# Reading a minibinder interface, one mutation at a time

A single phenylalanine, on a helix lined with lysines, marks one side of this binding site, which also takes in an arginine-rich strand and further helices. The target is a fluoroacetyl-CoA-specific thioesterase-like domain-containing protein from Actinomycetota.

Target sequence: MTVETGMRGEATLVVTEADTACALGSGDIDVLGTPRLIALCEEATMAALVGSLEANSSSVGMRIRVDHLQPTPVGAQVSAEATLEKIDGRRLTFTVSVSDSGGLVAAGKITRVLIDRDKFMGKCCSTN

Starting 64-residue minibinder: MSVEVILPFLFPKDVPNYEQWVEIQRNLFKELKEEGEVGDEDEEIFEQSLKLFKKFWEARAKNS

This is the structural model for those sequences.
Amino acid sequence: MTVETGMRGEATLVVTEADTACALGSGDIDVLGTPRLIALCEEATMAALVGSLEANSSSVGMRIRVDHLQPTPVGAQVSAEATLEKIDGRRLTFTVSVSDSGGLVAAGKITRVLIDRDKFMGKCCSTN
Amino acid sequence: MSVEVILPFLFPKDVPNYEQWVEIQRNLFKELKEEGEVGDEDEEIFEQSLKLFKKFWEARAKNS
């Protein structure tokens, strides 16, 4: 299996009360909270890599830079799309965007790092 | 709003509490630093990322 630029992944979410800025304690507005939006973008980057990694390889997140541009209310659906734009050694740089029915909600970049699964996961956790 | 986050492993399975979730993140951050992928200059961003995601993680742990 080979990781190539242009690989794409997607993740979707219907926003719930648990996903809101209100649930995160930062305000009284029932809109999608930024931590959940970031998690959705991470899910999209992982989806882009499904089936492309060697059996003993995995990826971990290194850096996320995202502009959260528009609010999304509870009950609305958002979709994150990730595209692998650059491969630099073990570093994988994705461009990500998130949209709802009204258009663009967020955009940014995520860097993941390819790692040896047995070496890294044996140090942090070993459950499968 | 612009956000920068460094969190290596957002969704580890079977983590009983926030402190163990943090320990997983710290161990992976240390490994990435030893490998040259992040540096000392990234430690403040990493620490702020742990704080940013605390309530998010706690909310998901209750519902998992």

Every structure and binding outcome here comes from computation, and none has been measured.

The binder pairs its opening strand with a target strand and lays two helices and their neighboring loops over the surrounding surface. Each variant is made from, and compared with, the best design so far. Mutations always refer to the binder.

## 1. L28M

Is L28M predicted to improve binding? No, it is on par. Leucine and methionine both rest against target F120 and C124 from the binder's first helix, suggesting that either hydrophobic chain suffices. Binder E35 loses its salt bridge to target K119. Leucine stays.

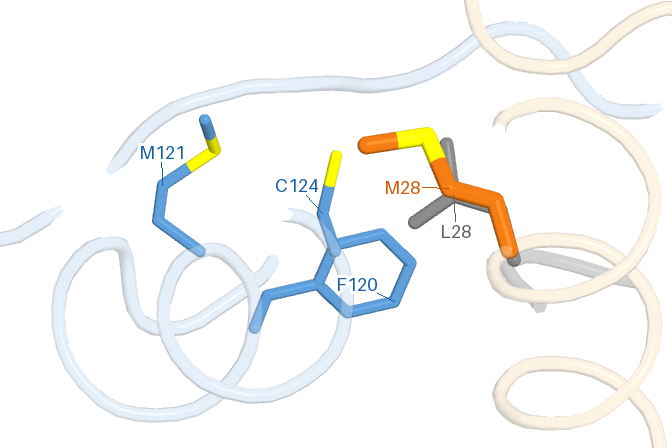
L28M beside target F120, M121 and C124, with the old side chain gray, the new one orange and target residues blue. These views use one predicted model apiece and draw its polar contacts as dashes; only those that persist from model to model count as bonds in the text.

## 2. F53Y

Would F53Y hurt binding? No, little effect is expected. In the second helix, tyrosine keeps phenylalanine's contacts with target P35 and I38 and hydrogen-bonds to the P35 backbone. That bond may only repay the cost of taking a hydroxyl out of water. Phenylalanine stays.

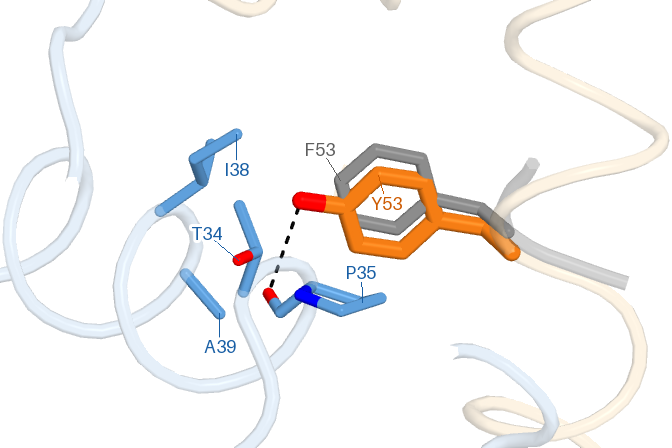
F53Y with target T34, P35, I38 and A39.

## 3. F56Y

Does the F56Y version bind better? No, predicted binding is comparable. This second-helix ring still lies against target R36 and A39 and now reaches target L24, to no evident benefit. The mutation is dropped.

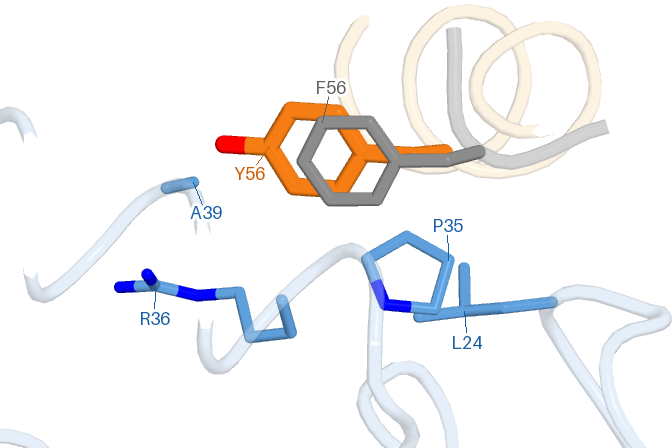
F56Y with target L24, P35, R36 and A39.

## 4. E37F

Is the binder worse after E37F? No, it is predicted to bind better. The loop glutamate forms salt bridges with target R90 and R91, makes a backbone hydrogen bond with R91 and touches V113. Phenylalanine gives up the polar bonds and nestles against target M62, R90, R91 and V113. Binder V38 loses target M62, while binder E35 gains target F120.

Arginines offer flat faces and hydrocarbon stems as well as charge, so covering them with a ring plausibly outweighs exposed salt bridges. E37F is carried forward.

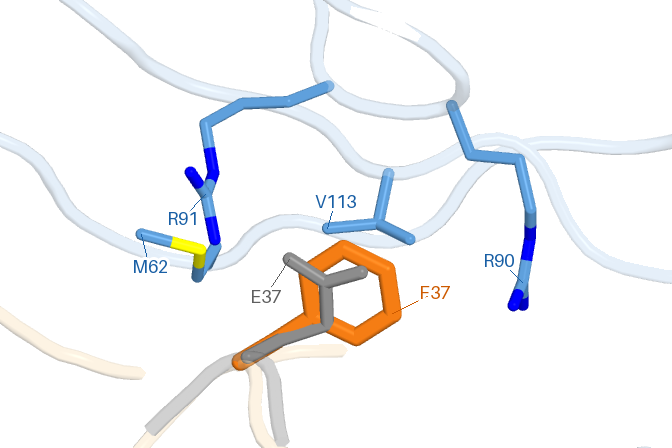
E37F among target M62, R90, R91 and V113.

## 5. F56L

Would F56L disrupt binding? No, it is predicted to enhance it. Phenylalanine touches target R36 and A39, whereas leucine meets L24, P35 and R36. Binder V3, L10 and F11 lose contacts with target I38, E42 and A39, respectively.

Tyrosine also reaches target L24 without benefit, so the likelier explanation is that a smaller, branched chain fits better beside P35. F56L joins E37F in the best design so far.

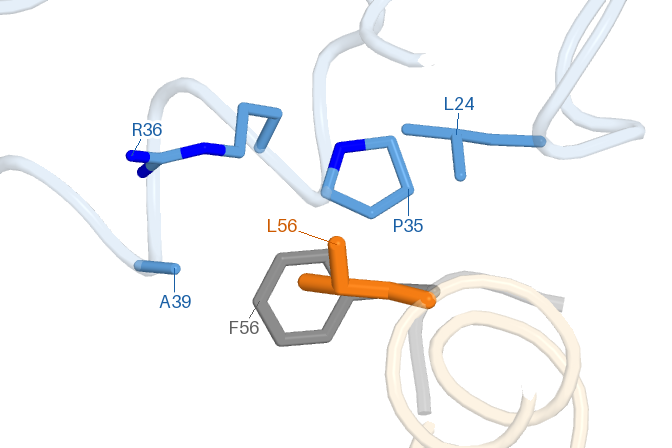
F56L with target L24, P35, R36 and A39.

## 6. L52F

Is L52F an improvement? No, the prediction is about level. From the second helix, leucine touches target P35, and phenylalanine adds T34 and I38. Binder R60 also loses its close approach to the like-charged target R36. Neither apparent advantage pays off, and leucine stays.

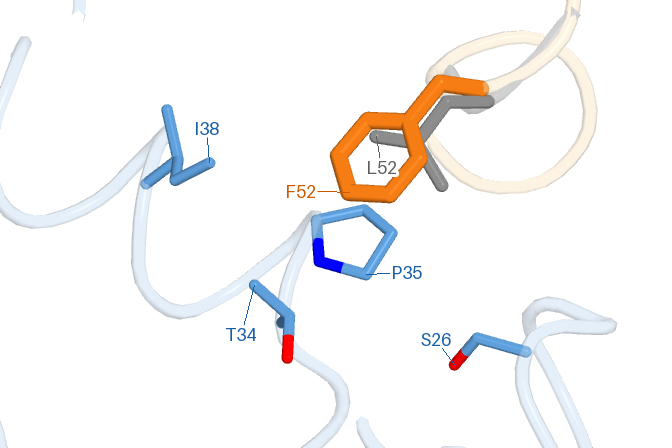
L52F with target S26, T34, P35 and I38.

## 7. L32F

Would L32F hurt binding? Yes, it is predicted to hurt badly. The first-helix leucine sits against target V60 and V113. Phenylalanine keeps both and adds M62, but binder E31 loses target F120. The ring may be too bulky for a space bordering binder F37. Leucine stays.

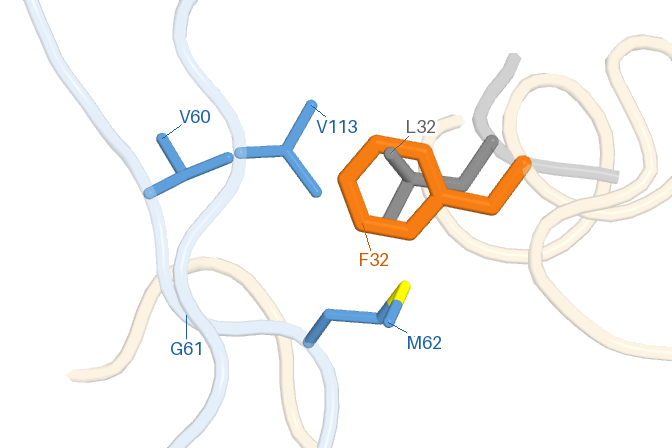
L32F with target V60, G61, M62 and V113.

## 8. P8F

Does the P8F version bind better? No, predicted binding declines. Phenylalanine preserves the loop proline's backbone hydrogen bond with target G61 and adds contact with M62. Binder L7 and V38 also gain target M62, but binder L32 loses target V60 and V113, and binder E4 stops lying against target R63. Proline's rigidity may keep these neighbors in place, and it is retained.

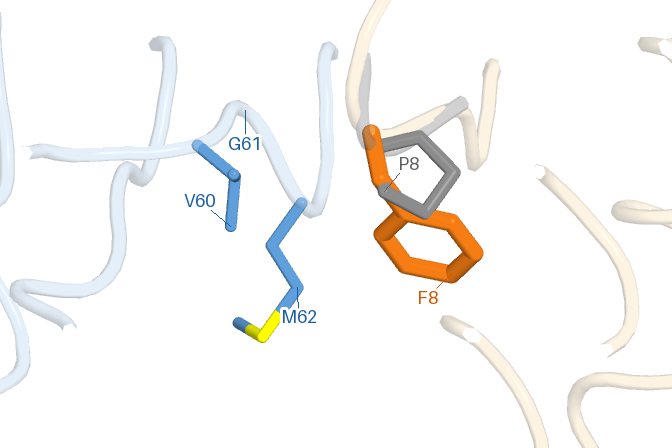
P8F with target V60, G61 and M62.

## 9. F11H

Is the binder worse after F11H? Yes, it is predicted to bind far worse. The loop phenylalanine only grazes target A39, and histidine makes no lasting target contact. So small a change at the interface does not explain the drop; the more hydrophobic ring may support the binder's own fold. Phenylalanine stays.

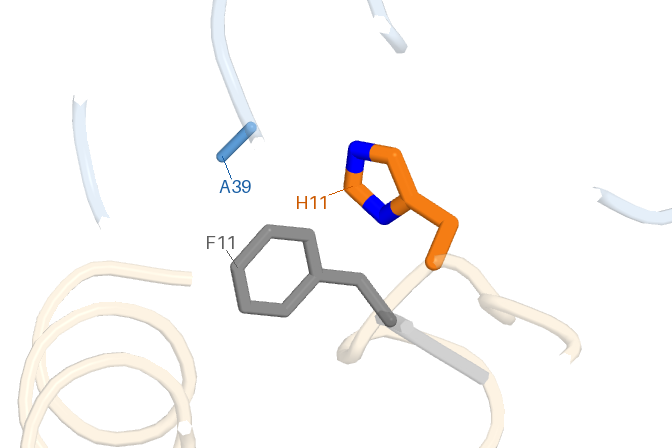
F11H near target A39.

## 10. F9G

Would F9G disrupt binding? Yes, severe disruption is predicted. This loop phenylalanine has no consistent target contact, and glycine merely brushes target E42. The surroundings shift, however: binder L7 takes over P8's backbone bond to target G61 and bonds to target M62, while binder L32 loses target V60. Replacing a large ring with flexible glycine probably loosens the loop. Phenylalanine stays.

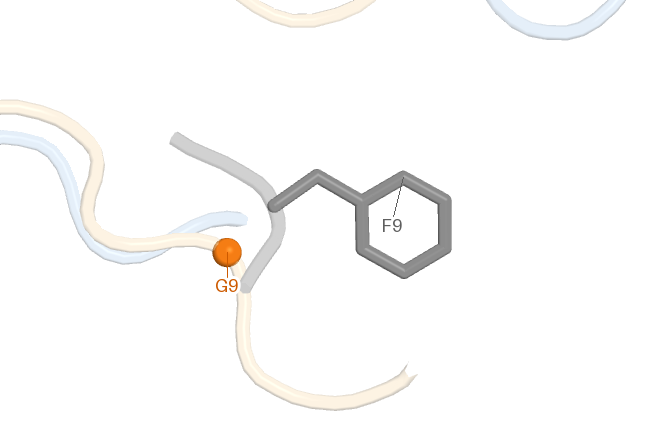
F9G, with no target residue near enough to be drawn.

## 11. I24F

Is I24F an improvement? No, it is a predicted step backward. In the first helix, isoleucine just reaches target C124, while phenylalanine leans on target M121 instead. The contacts alone do not account for the loss, though the ring may fit poorly where binder and target meet. Isoleucine stays.

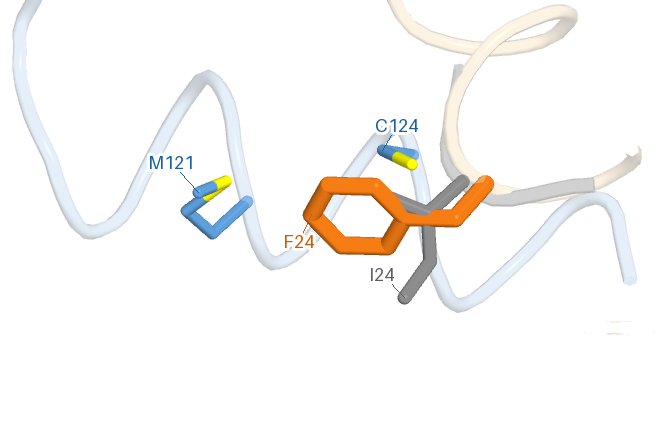
I24F with target M121 and C124.

## 12. E31R

Would E31R hurt binding? No, the model suggests no real effect. The first-helix glutamate lies against target F120 and forms a salt bridge with K123. Arginine keeps the F120 contact and trades the bridge for hydrogen bonds to the target's K119 and F120 backbone. Binder L28 and L32 gain target M121 and F120, respectively. Charge seems secondary here, and glutamate stays.

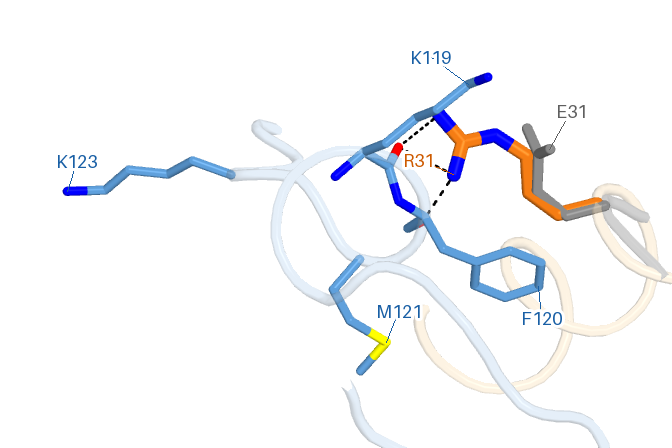
E31R with target K119, F120, M121 and K123.

## 13. I24K

Does the I24K version bind better? No, predicted binding falls sharply. Isoleucine's faint contact with target C124 gives way to an equally faint one with M121, which explains little. Since both a ring and a charge fare poorly, this position probably needs a compact hydrophobic side chain, perhaps for the binder's own packing. Isoleucine stays.

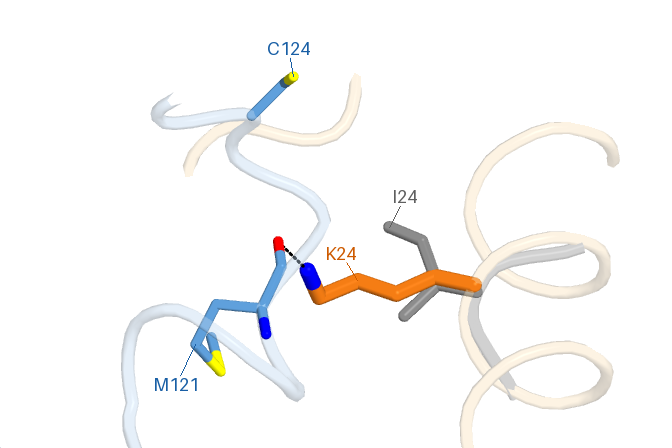
I24K with target M121 and C124.

## 14. L32N

Is the binder worse after L32N? Yes, weaker binding is predicted. Leucine covers target V60 and V113, whereas asparagine only skims V60 and G61. Binder E31 again loses target F120. With asparagine seemingly too polar and phenylalanine too large, the spot appears to select for both size and hydrophobicity. Leucine stays.

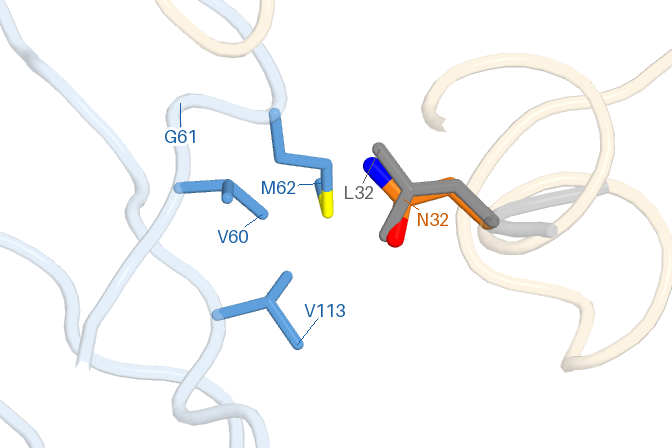
L32N with target V60, G61, M62 and V113.

## 15. V3I

Would V3I disrupt binding? No, modelled binding looks undisturbed. Both residues touch target T34 and make a backbone hydrogen bond with target V66. Both are also beta-branched, which suits the binder's strand, and the extra carbon finds no new partner. Valine stays.

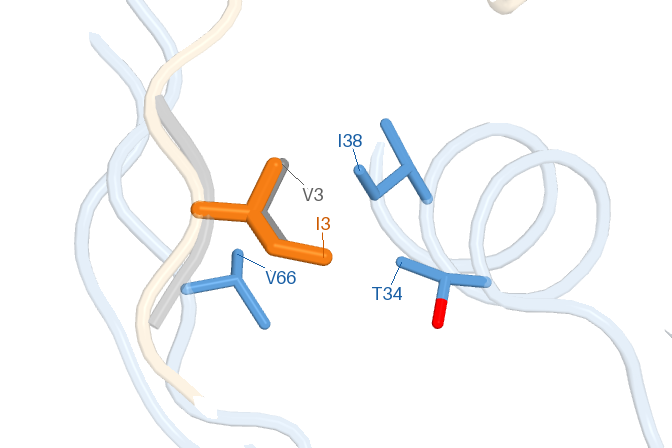
V3I with target T34, I38 and V66.

## 16. F37L

Is F37L an improvement? No, it is a predicted setback. Leucine keeps the loop's contacts with target R91 and V113 but loses M62 and R90. Hydrophobicity alone seems insufficient, and the ring's breadth is probably what lets it span all four. Phenylalanine stays.

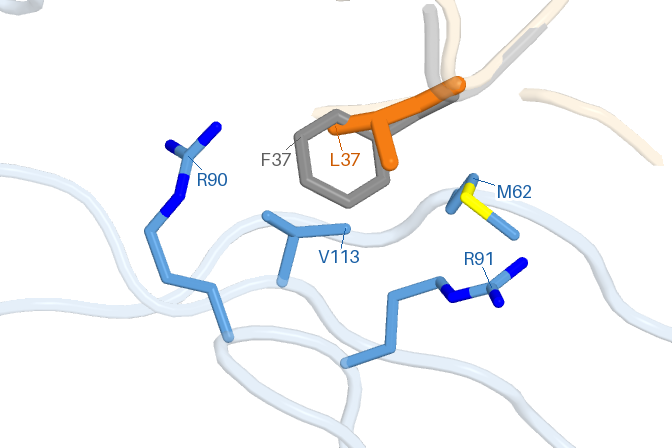
F37L among target M62, R90, R91 and V113.

## 17. E31Q

Would E31Q hurt binding? No, little change is expected. Glutamine gives up the salt bridge to target K123, stays against F120 and hydrogen-bonds to that residue's backbone. Negative, positive and neutral side chains perform alike here, perhaps because all three cover target F120. Glutamate stays.

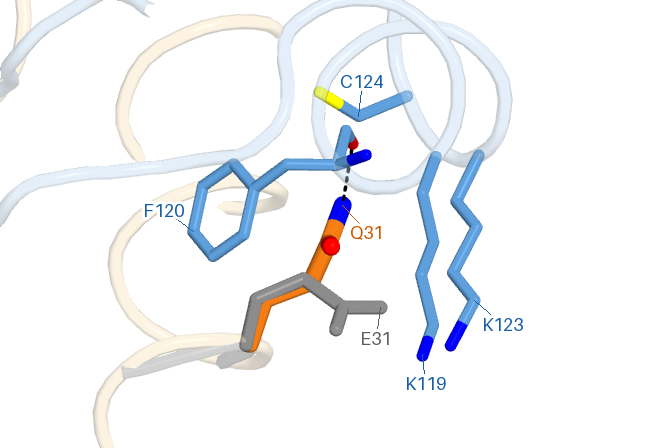
E31Q with target K119, F120, K123 and C124.

## The best design and what the target wants

The best design overall carries E37F+F56L. It has a confidently modelled interface and is predicted to bind far better than the starting design.

Final sequence: MSVEVILPFLFPKDVPNYEQWVEIQRNLFKELKEEGFVGDEDEEIFEQSLKLFKKLWEARAKNS

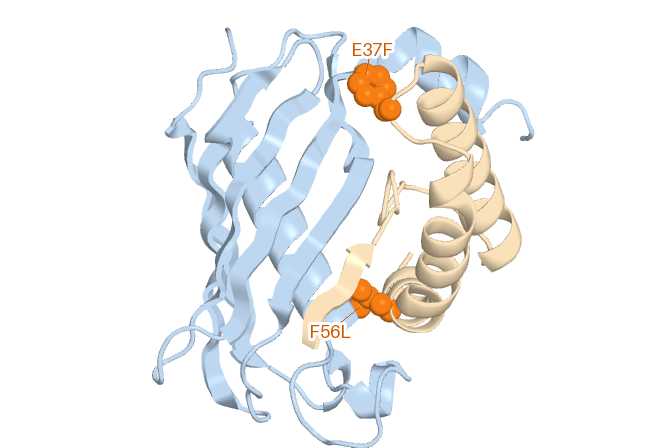
The final complex, with the target pale blue, the binder pale orange and the mutated side chains F37 and L56 as orange spheres.

The predictions favor an aromatic ring at binder position 37, spanning target M62, R90, R91 and V113, and leucine at 32 against target V60 and V113. Beside target L24, P35 and R36, they prefer leucine at binder 56 to either ring tried.

The interface also rests on backbone bonds from binder M1, V3 and V5 to target H68, V66 and I64. Binder E4, E35 and D42 supply salt bridges to the target's basic residues, though their value is untested. There is latitude at binder 3, 28, 52 and 53 among the largely hydrophobic residues tried, and at 31 among long polar ones.

The predictions disfavor a ring or a small polar residue at binder 32, and a ring or lysine at 24. They also favor keeping binder P8, F9 and F11, which probably shape the loop. Avoid replacing a residue merely because it makes little contact with the target, or enlarging one merely to make more.